Scientist: Which surface does the binder cover?

Colleague: A mostly helical face of a DUF86 domain-containing protein, where valines lie among acidic side chains and arginines. All structures and outcomes here are computed, not measured.

Scientist: The target is: MKAMKDVLIPLHDILSEIEFLHSIRDRSTFEQFKASSSDLRAAAYSVMVISEAVRRIPEDWLAEYPATPWHAIRSIGNKLRHEYQRVSEAILWGIIADSAVELEVTLRDMLGKRART

The starting nanobody is: EVQLVESGGGLVQAGGSLRLSCAASGSTASSLLSRWYRQAPGKQRELVASITNNGVTNYVDSVKGRFTISRDNAENTLYLQMNSLKPEDTAVYYCWDFRKLGDNNGYWGQGTQVTVSS

In silico complex, binder last:
């Protein structure tokens, strides 16, 4: 019982970071985001946290959502750590505006299924 | 080119109820995620509630048990039932809707004023 709730922690961590990314999207245009060093760094950090937290989700849970690009999500954290200057503002914005929303839907569905057990 | 129009706001006494509606037009594609936000004077816009295409809901703690988000897919309309209203709920309420349409996937409504008098 308690151990099952502990395995949900990565899902909650990711959703918390996604909500932070939503706050950036909600207050900014792309041009304002691109011009904000603090928002760019904050978004990159949140994406790295999400990327690492996905590694802690049981693989059999991820397998239930084959349309979600789990490999790409894990890979973007590595690119941000090693090649941050090559990750464009446009890529980060696409994550904030689109990809993070799609991931949220997947994770809320995953969480809903697991909370019922 | 989805257009969202909120309605149902107004002035209500504390303890009262309102139901907000957000009618979507311009697309028959199903909503993937819908949200209500609110913005009080001098404050940042904040999430109130969300609902996914599968009906999974989420609420900010301050409205849990008082507000209910729902969607009528046949009417292409998002709702927020607000009960036990408090002066702290006074804000402009905005709907936001995400649909997978290609170029622009997230859309905002224009907002509707909710004022709760003490």
């Amino acid at each position: 019982m308690k151990a099952m709730k502990d395995v949900l922690i990565p899902l909650h961590d990711i959703l918390s970071e996604i909500e932070f990314l939503h706050s950036i999207r909600d207050r900014s245009t792309f041009e304002q985001f691109k011009a904000s060093s603090s928002d760019l760094r904050a978004a990159a950090y949140s994406v790295m946290v999400i990327s690492e937290a996905v590694r802690r989700i049981p693989e059999d849970w991820l397998a239930e959502y084959p349309a979600t690009p789990w490999h790409a999500i894990r890979s973007i954290g590595n690119k941000l750590r090693h090649e941050y200057q090559r990750v464009s503002e446009a890529i980060l914005w696409g994550i904030i505006a689109d990809s993070a929303v799609e991931l949220e839907v997947t994770l809320r569905d995953m969480l809903g299924k697991r909370a019922r057990t | 080119e989805v257009q969202l129009v909120e309605s149902g706001g107004g002035l209500v006494q504390a303890g009262g109820s309102l139901r907000l509606s957000c009618a979507a037009s311009g697309s028959t594609a199903s909503s993937l995620l819908s949200r209500w936000y609110r913005q009080a004077p001098g404050k940042q816009r904040e999430l109130v509630a969300s609902i996914t295409n599968n009906g999974v809901t989420n609420y900010v703690d301050s409205v849990k048990g008082r507000f209910t988000i729902s969607r009528d897919n046949a009417e292409n309309t998002l709702y927020l039932q607000m009960n036990s209203l408090k002066p702290e709920d006074t804000a402009v309420y905005y709907c936001w809707d995400f649909r997978k349409l290609g170029d622009n996937n997230g859309y905002w409504g224009q907002g509707t004023q909710v004022t709760v008098s003490s």

Numbering runs sequentially along each chain, and each design modifies the template, the best binder so far. What about S50T+N53V+K100R?

Colleague: In CDR2, Ser50 and Asn53 graze the target, while CDR3's Lys100 forms a salt bridge with target Glu102. The design ranks far lower. It has no reliable placement, so contacts cannot explain why.

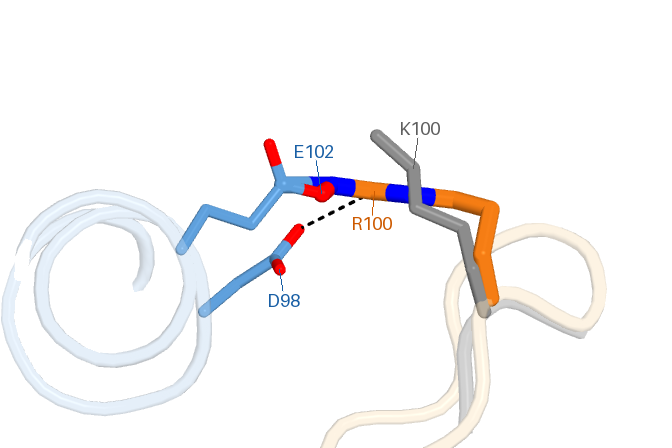
K100R near target Asp98 and Glu102, with the old side chain gray, the new orange and target residues blue. Here and below, any dashes link polar atoms that lie close in one sampled model; the discussion ignores those that don't recur across predictions.

Scientist: And S50D+T52V?

Colleague: Binder Ser50 brushes target Arg108, and Thr52 rests against target Val105 and Arg108. Predicted binding is essentially unchanged, so the template stays. Asp50 pairs with Arg108 but sits near target Glu104, and binder Val56 and Asn58 lose their Arg108 packing. Gains and losses may cancel.

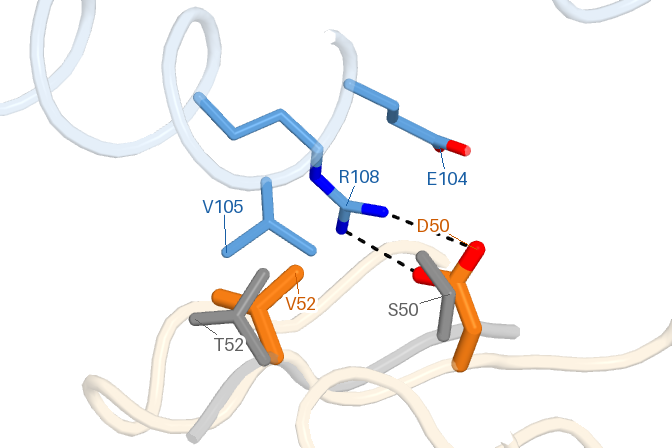
S50D+T52V beside target Glu104, Val105 and Arg108.

Scientist: What does R35S+K100R do?

Colleague: CDR1's Arg35 bridges target Glu19 and Glu104 and hydrogen-bonds to target His22, while Lys100 pairs with target Glu102. Predicted binding is greatly reduced, with no dependable pose. Serine cannot replace those salt bridges, though K100R may also contribute.

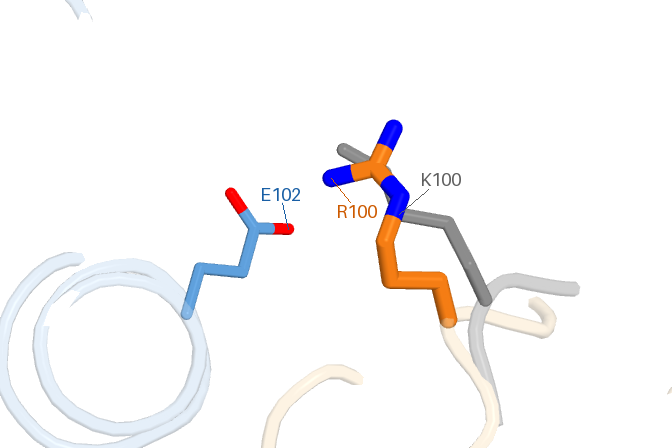
K100R near target Glu102, overlaid on the template's pose.

Scientist: How about N54R+V56D?

Colleague: In CDR2, Asn54 hydrogen-bonds to target Asp109, and Val56 leans on target Arg108. This comes out far behind in the prediction. The new charges look complementary, but no credible pose shows them pairing.

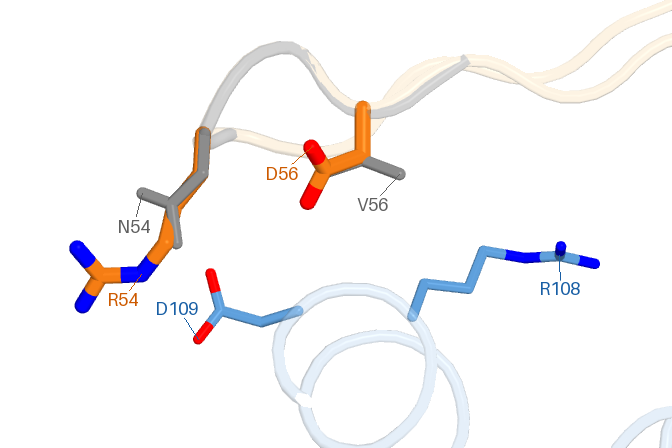
N54R+V56D overlaid near target Arg108 and Asp109.

Scientist: And N58H+F98Y?

Colleague: CDR2's Asn58 touches target Arg108, and CDR3's Phe98 covers target Asp98, Val101 and Glu102. The design ranks higher and becomes the template. His58 adds a hydrogen bond to Arg108, and Tyr98 bonds to both acids while still covering Val101. Together these probably outweigh binder Asn54's lost bond to target Asp109.

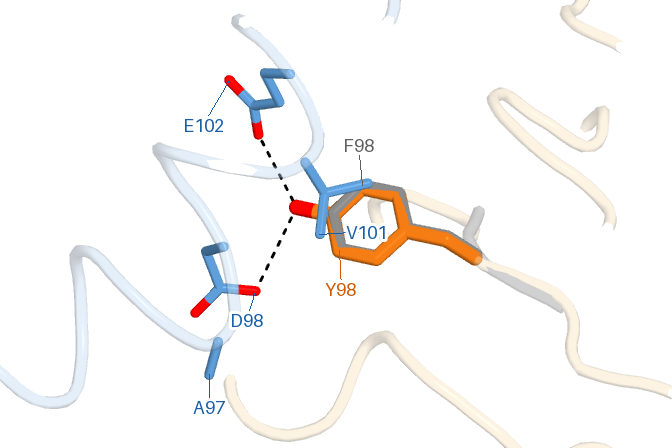
F98Y among target Asp98, Val101 and Glu102.

Scientist: What happens with A29F+S34T+H58N?

Colleague: CDR1's Ala29 and Ser34 have no lasting target contact, whereas His58 bonds to target Arg108. It is predicted to bind far worse, and its position is uncertain. Losing histidine's bond may matter, as might altered CDR1 packing.

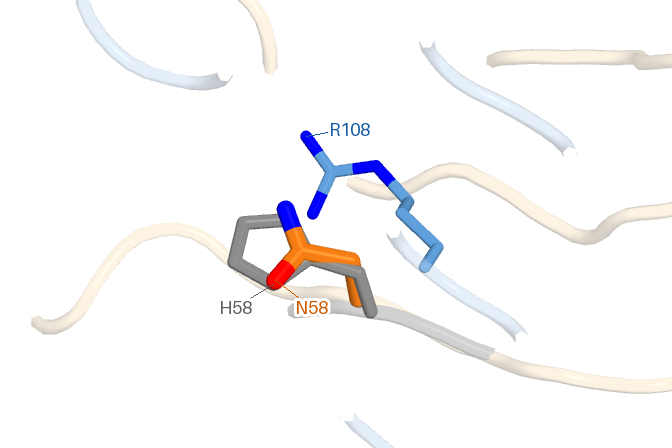
H58N beside target Arg108.

Scientist: And L33G+H58A+Y98F?

Colleague: CDR1's Leu33 covers target Val101 and Val105, while His58 and Tyr98 bond to target Arg108, Asp98 and Glu102. The design is far inferior by the score, without a settled pose. Removing hydrophobic packing and hydrogen-bonding groups together probably costs too much.

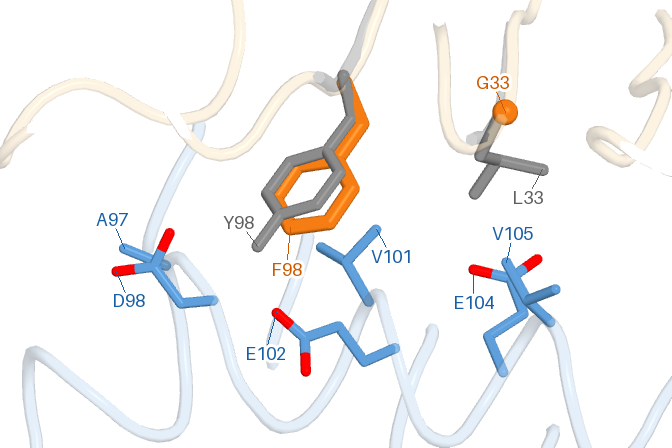
L33G+Y98F overlaid near target Asp98, Val101, Glu102 and Val105.

Scientist: What of R35K+S50D?

Colleague: Binder Arg35 bridges target Glu19 and Glu104, and Ser50 skims target Glu104 and Arg108. This ranks far lower. No trustworthy complex emerges, leaving the cause unclear.

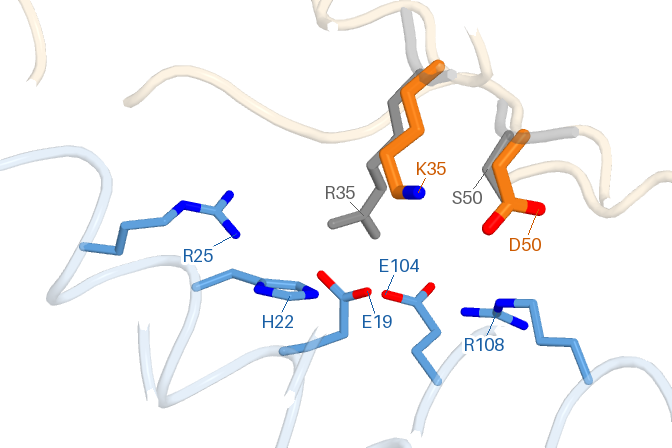
R35K+S50D overlaid near target Glu19, Glu104 and Arg108.

Scientist: How does L32K+T52Q+N54K fare?

Colleague: Binder Leu32 and Thr52 rest on target Val105, and Asn54 grazes target Asp109. Predicted binding is reduced. The nanobody sits differently: Lys32 bridges target Glu19 and Glu104, Gln52 bonds to target Asp98, and Lys54 meets target Arg25. Long polar side chains may suit the valine patch poorly.

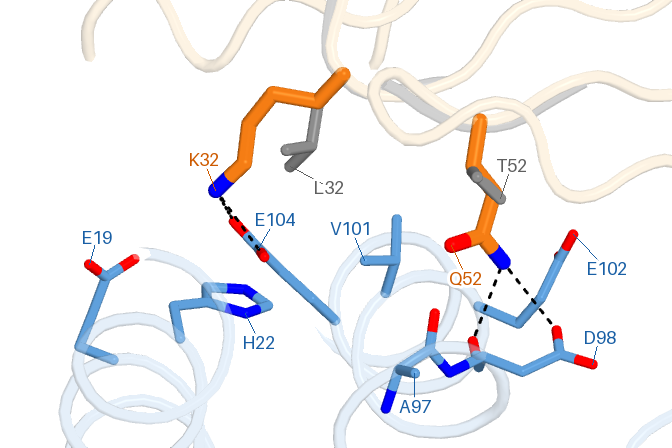
L32K+T52Q near target Glu19, Asp98 and Glu104, with the old binder overlaid on the new pose.

Scientist: And L33M+S34K+R35K?

Colleague: In CDR1, Leu33 covers target Val101 and Val105, Ser34 has no regular partner, and Arg35 engages target Glu19, His22 and Glu104 near the target's positive Arg25 and Arg108. The design comes out ahead in the prediction and is the new template. Met33 lies against Glu104 and Val105, while Lys34 makes no persistent contact. Lys35 keeps His22 and Glu104 without crowding the arginines. Less repulsion or better packing may help, but no substitution is isolated.

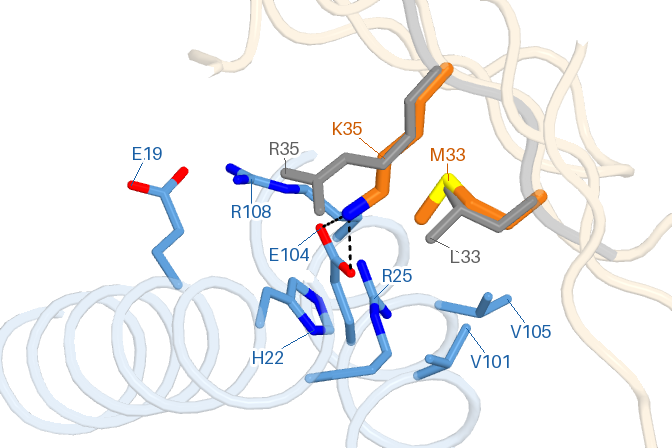
L33M+R35K near target His22, Glu104 and Val105.

Scientist: What about M33F+T52I?

Colleague: Binder Met33 and Thr52 share target Val105, also touching target Glu104 and Arg108 respectively. Predicted binding is sharply reduced, with placement unresolved. A rigid ring and a larger branched side chain may crowd this patch.

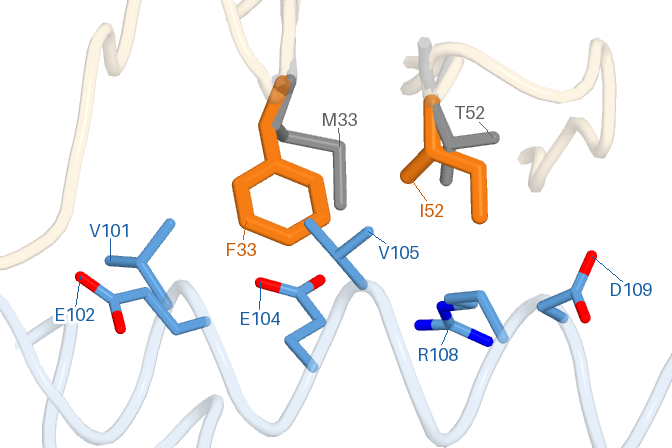
M33F+T52I overlaid near target Glu104, Val105 and Arg108.

Scientist: And H58S+Y98L?

Colleague: Binder His58 bonds to target Arg108, and Tyr98 to target Asp98 and Glu102. It ranks far lower and lacks a reliable pose. Both rings combine packing with hydrogen bonding, which short serine and nonpolar leucine probably cannot match.

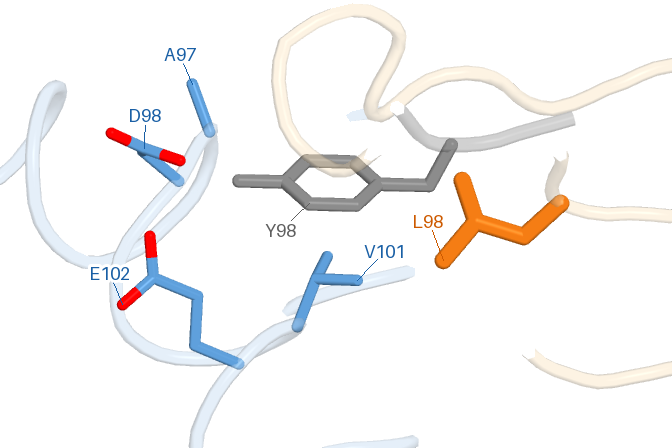
Y98L among target Asp98, Val101 and Glu102.

Scientist: What comes of S50A+N53Y+N105S?

Colleague: Binder Ser50 and Asn53 lightly touch target Arg108 and Val105, and CDR3's Asn105 bonds to target Asp98. The design is predicted to bind much worse, with no clear placement. Tyrosine's bulk or losing that bond could be responsible.

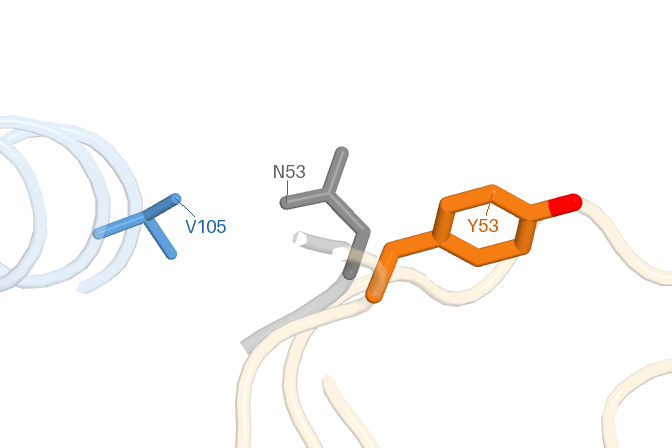
N53Y overlaid near target Val105.

Scientist: And T52E+H58R+Y98E?

Colleague: Binder Thr52 and His58 contact target Arg108, while Tyr98 bonds to target Asp98 and Glu102. This is far inferior by the score. The pose is uncertain, but repulsion is plausible: arginine would face arginine, and Glu98 would face acids.

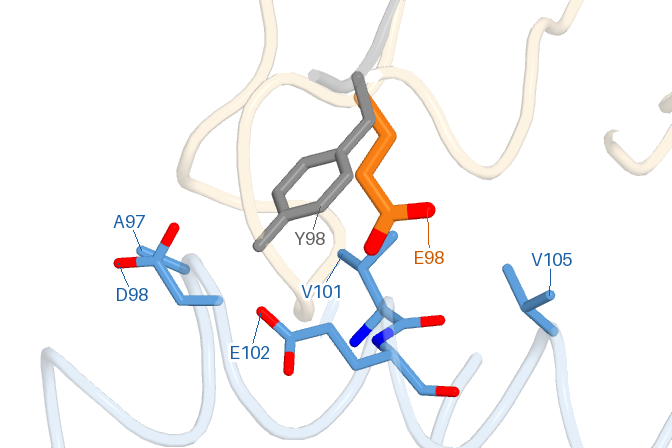
Y98E overlaid near target Asp98, Val101 and Glu102.

Scientist: How about N53D+V56G+K100N?

Colleague: Binder Asn53 skims target Val105, Val56 leans on target Arg108, and Lys100 pairs with target Glu102. It comes out far behind in the prediction, without a dependable pose. Likely costs include lost packing and a lost salt bridge.

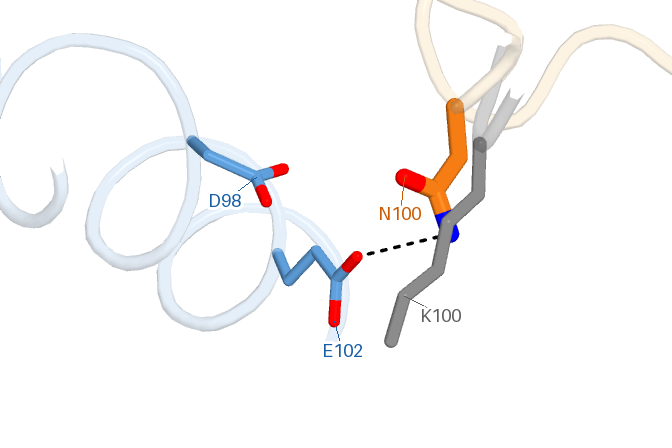
K100N near target Asp98 and Glu102.

Scientist: And N53S+N105G?

Colleague: Binder Asn53 brushes target Val105, and Asn105 bonds to target Asp98. Predicted binding is greatly reduced. In a shifted pose, Ser53 bonds to target Glu102, Gly105 has no steady partner, and binder Lys35 loses target His22 and Glu104. The new bonding apparently cannot compensate.

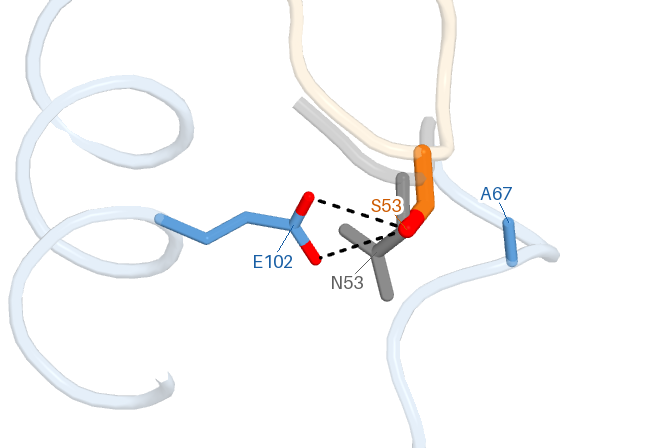
N53S near target Ala67 and Glu102, with the old binder overlaid.

Scientist: What does S50D+N53V+W96M do?

Colleague: Binder Ser50 and Asn53 graze target Arg108 and Val105, and CDR3's Trp96 lies against target Arg25 and Val101. The design is superior by the score and becomes the template. Asp50 bridges to Arg108 despite nearby target Glu104, while Val53 and Met96 make only glancing contacts. The pose shifts, so binder Lys35 and Tyr37 engage target Glu19, although Lys35's bond to target His22 and Tyr98's to target Asp98 disappear. Since S50D and N53V also occur in designs that rank far lower, the gain probably depends on the combination and its template.

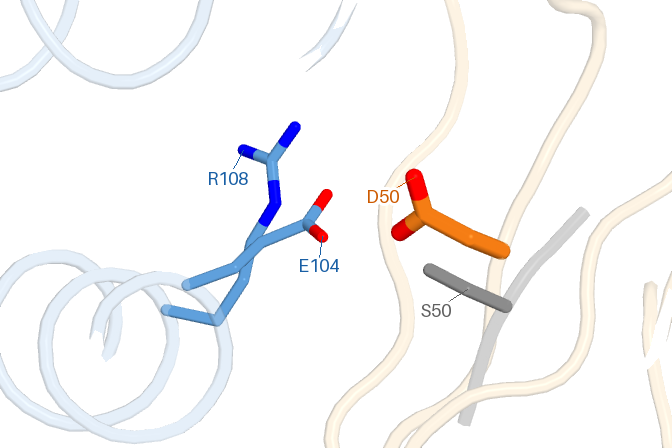
S50D beside target Glu104 and Arg108.

Scientist: And D50S+N105S+G106N?

Colleague: Binder Asp50 pairs with target Arg108, Asn105 now bonds to target Ser28's backbone, and Gly106 has no regular contact. This ranks far lower. None of the replacements engages the target consistently, so the lost interactions probably matter.

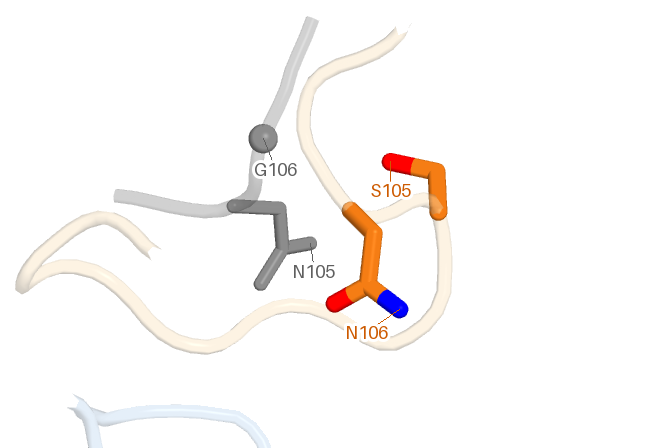
N105S+G106N, with the old binder overlaid.

Scientist: Which design is best overall?

Colleague: The one carrying L33M+S34K+R35K+S50D+N53V+N58H+W96M+F98Y. It has a confidently modelled interface and is predicted to bind far better than the start.

Its sequence is: EVQLVESGGGLVQAGGSLRLSCAASGSTASSLMKKWYRQAPGKQRELVADITVNGVTHYVDSVKGRFTISRDNAENTLYLQMNSLKPEDTAVYYCMDYRKLGDNNGYWGQGTQVTVSS

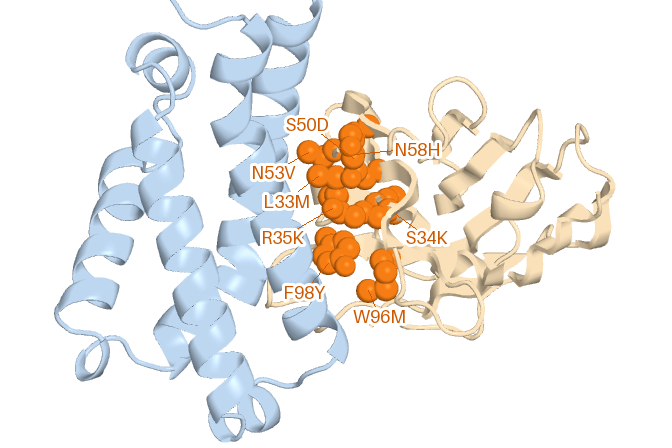
The final complex, with the target pale blue, the binder pale orange and substituted side chains as orange spheres.

Scientist: So what does this target want from a binder?

Colleague: The predictions favor matched charges around a hydrophobic patch. Binder Lys35 meets target Glu19 and Glu104, and Lys100 meets target Glu102. Target Arg108 takes an acid at binder position 50, a hydrogen-bonding histidine at 58, and compact packing from Thr52 and Val56. Binder Leu32 and flexible Met33 cover target Val101 and Glu104.

In CDR3, they favor a ring with a hydroxyl at 98, which ends up covering target His22, Arg25 and Val101 and bonding to target Asp26. Nonpolar Leu101 rests on target Trp93 and Ala97, and Asn105 supplies a hydrogen bond.

They disfavor stripping the rings at binder positions 58 and 98, putting like charges against their partners, enlarging 33 and 52 together, or shortening 105. These preferences come from combined substitutions, so each may depend on its neighbors.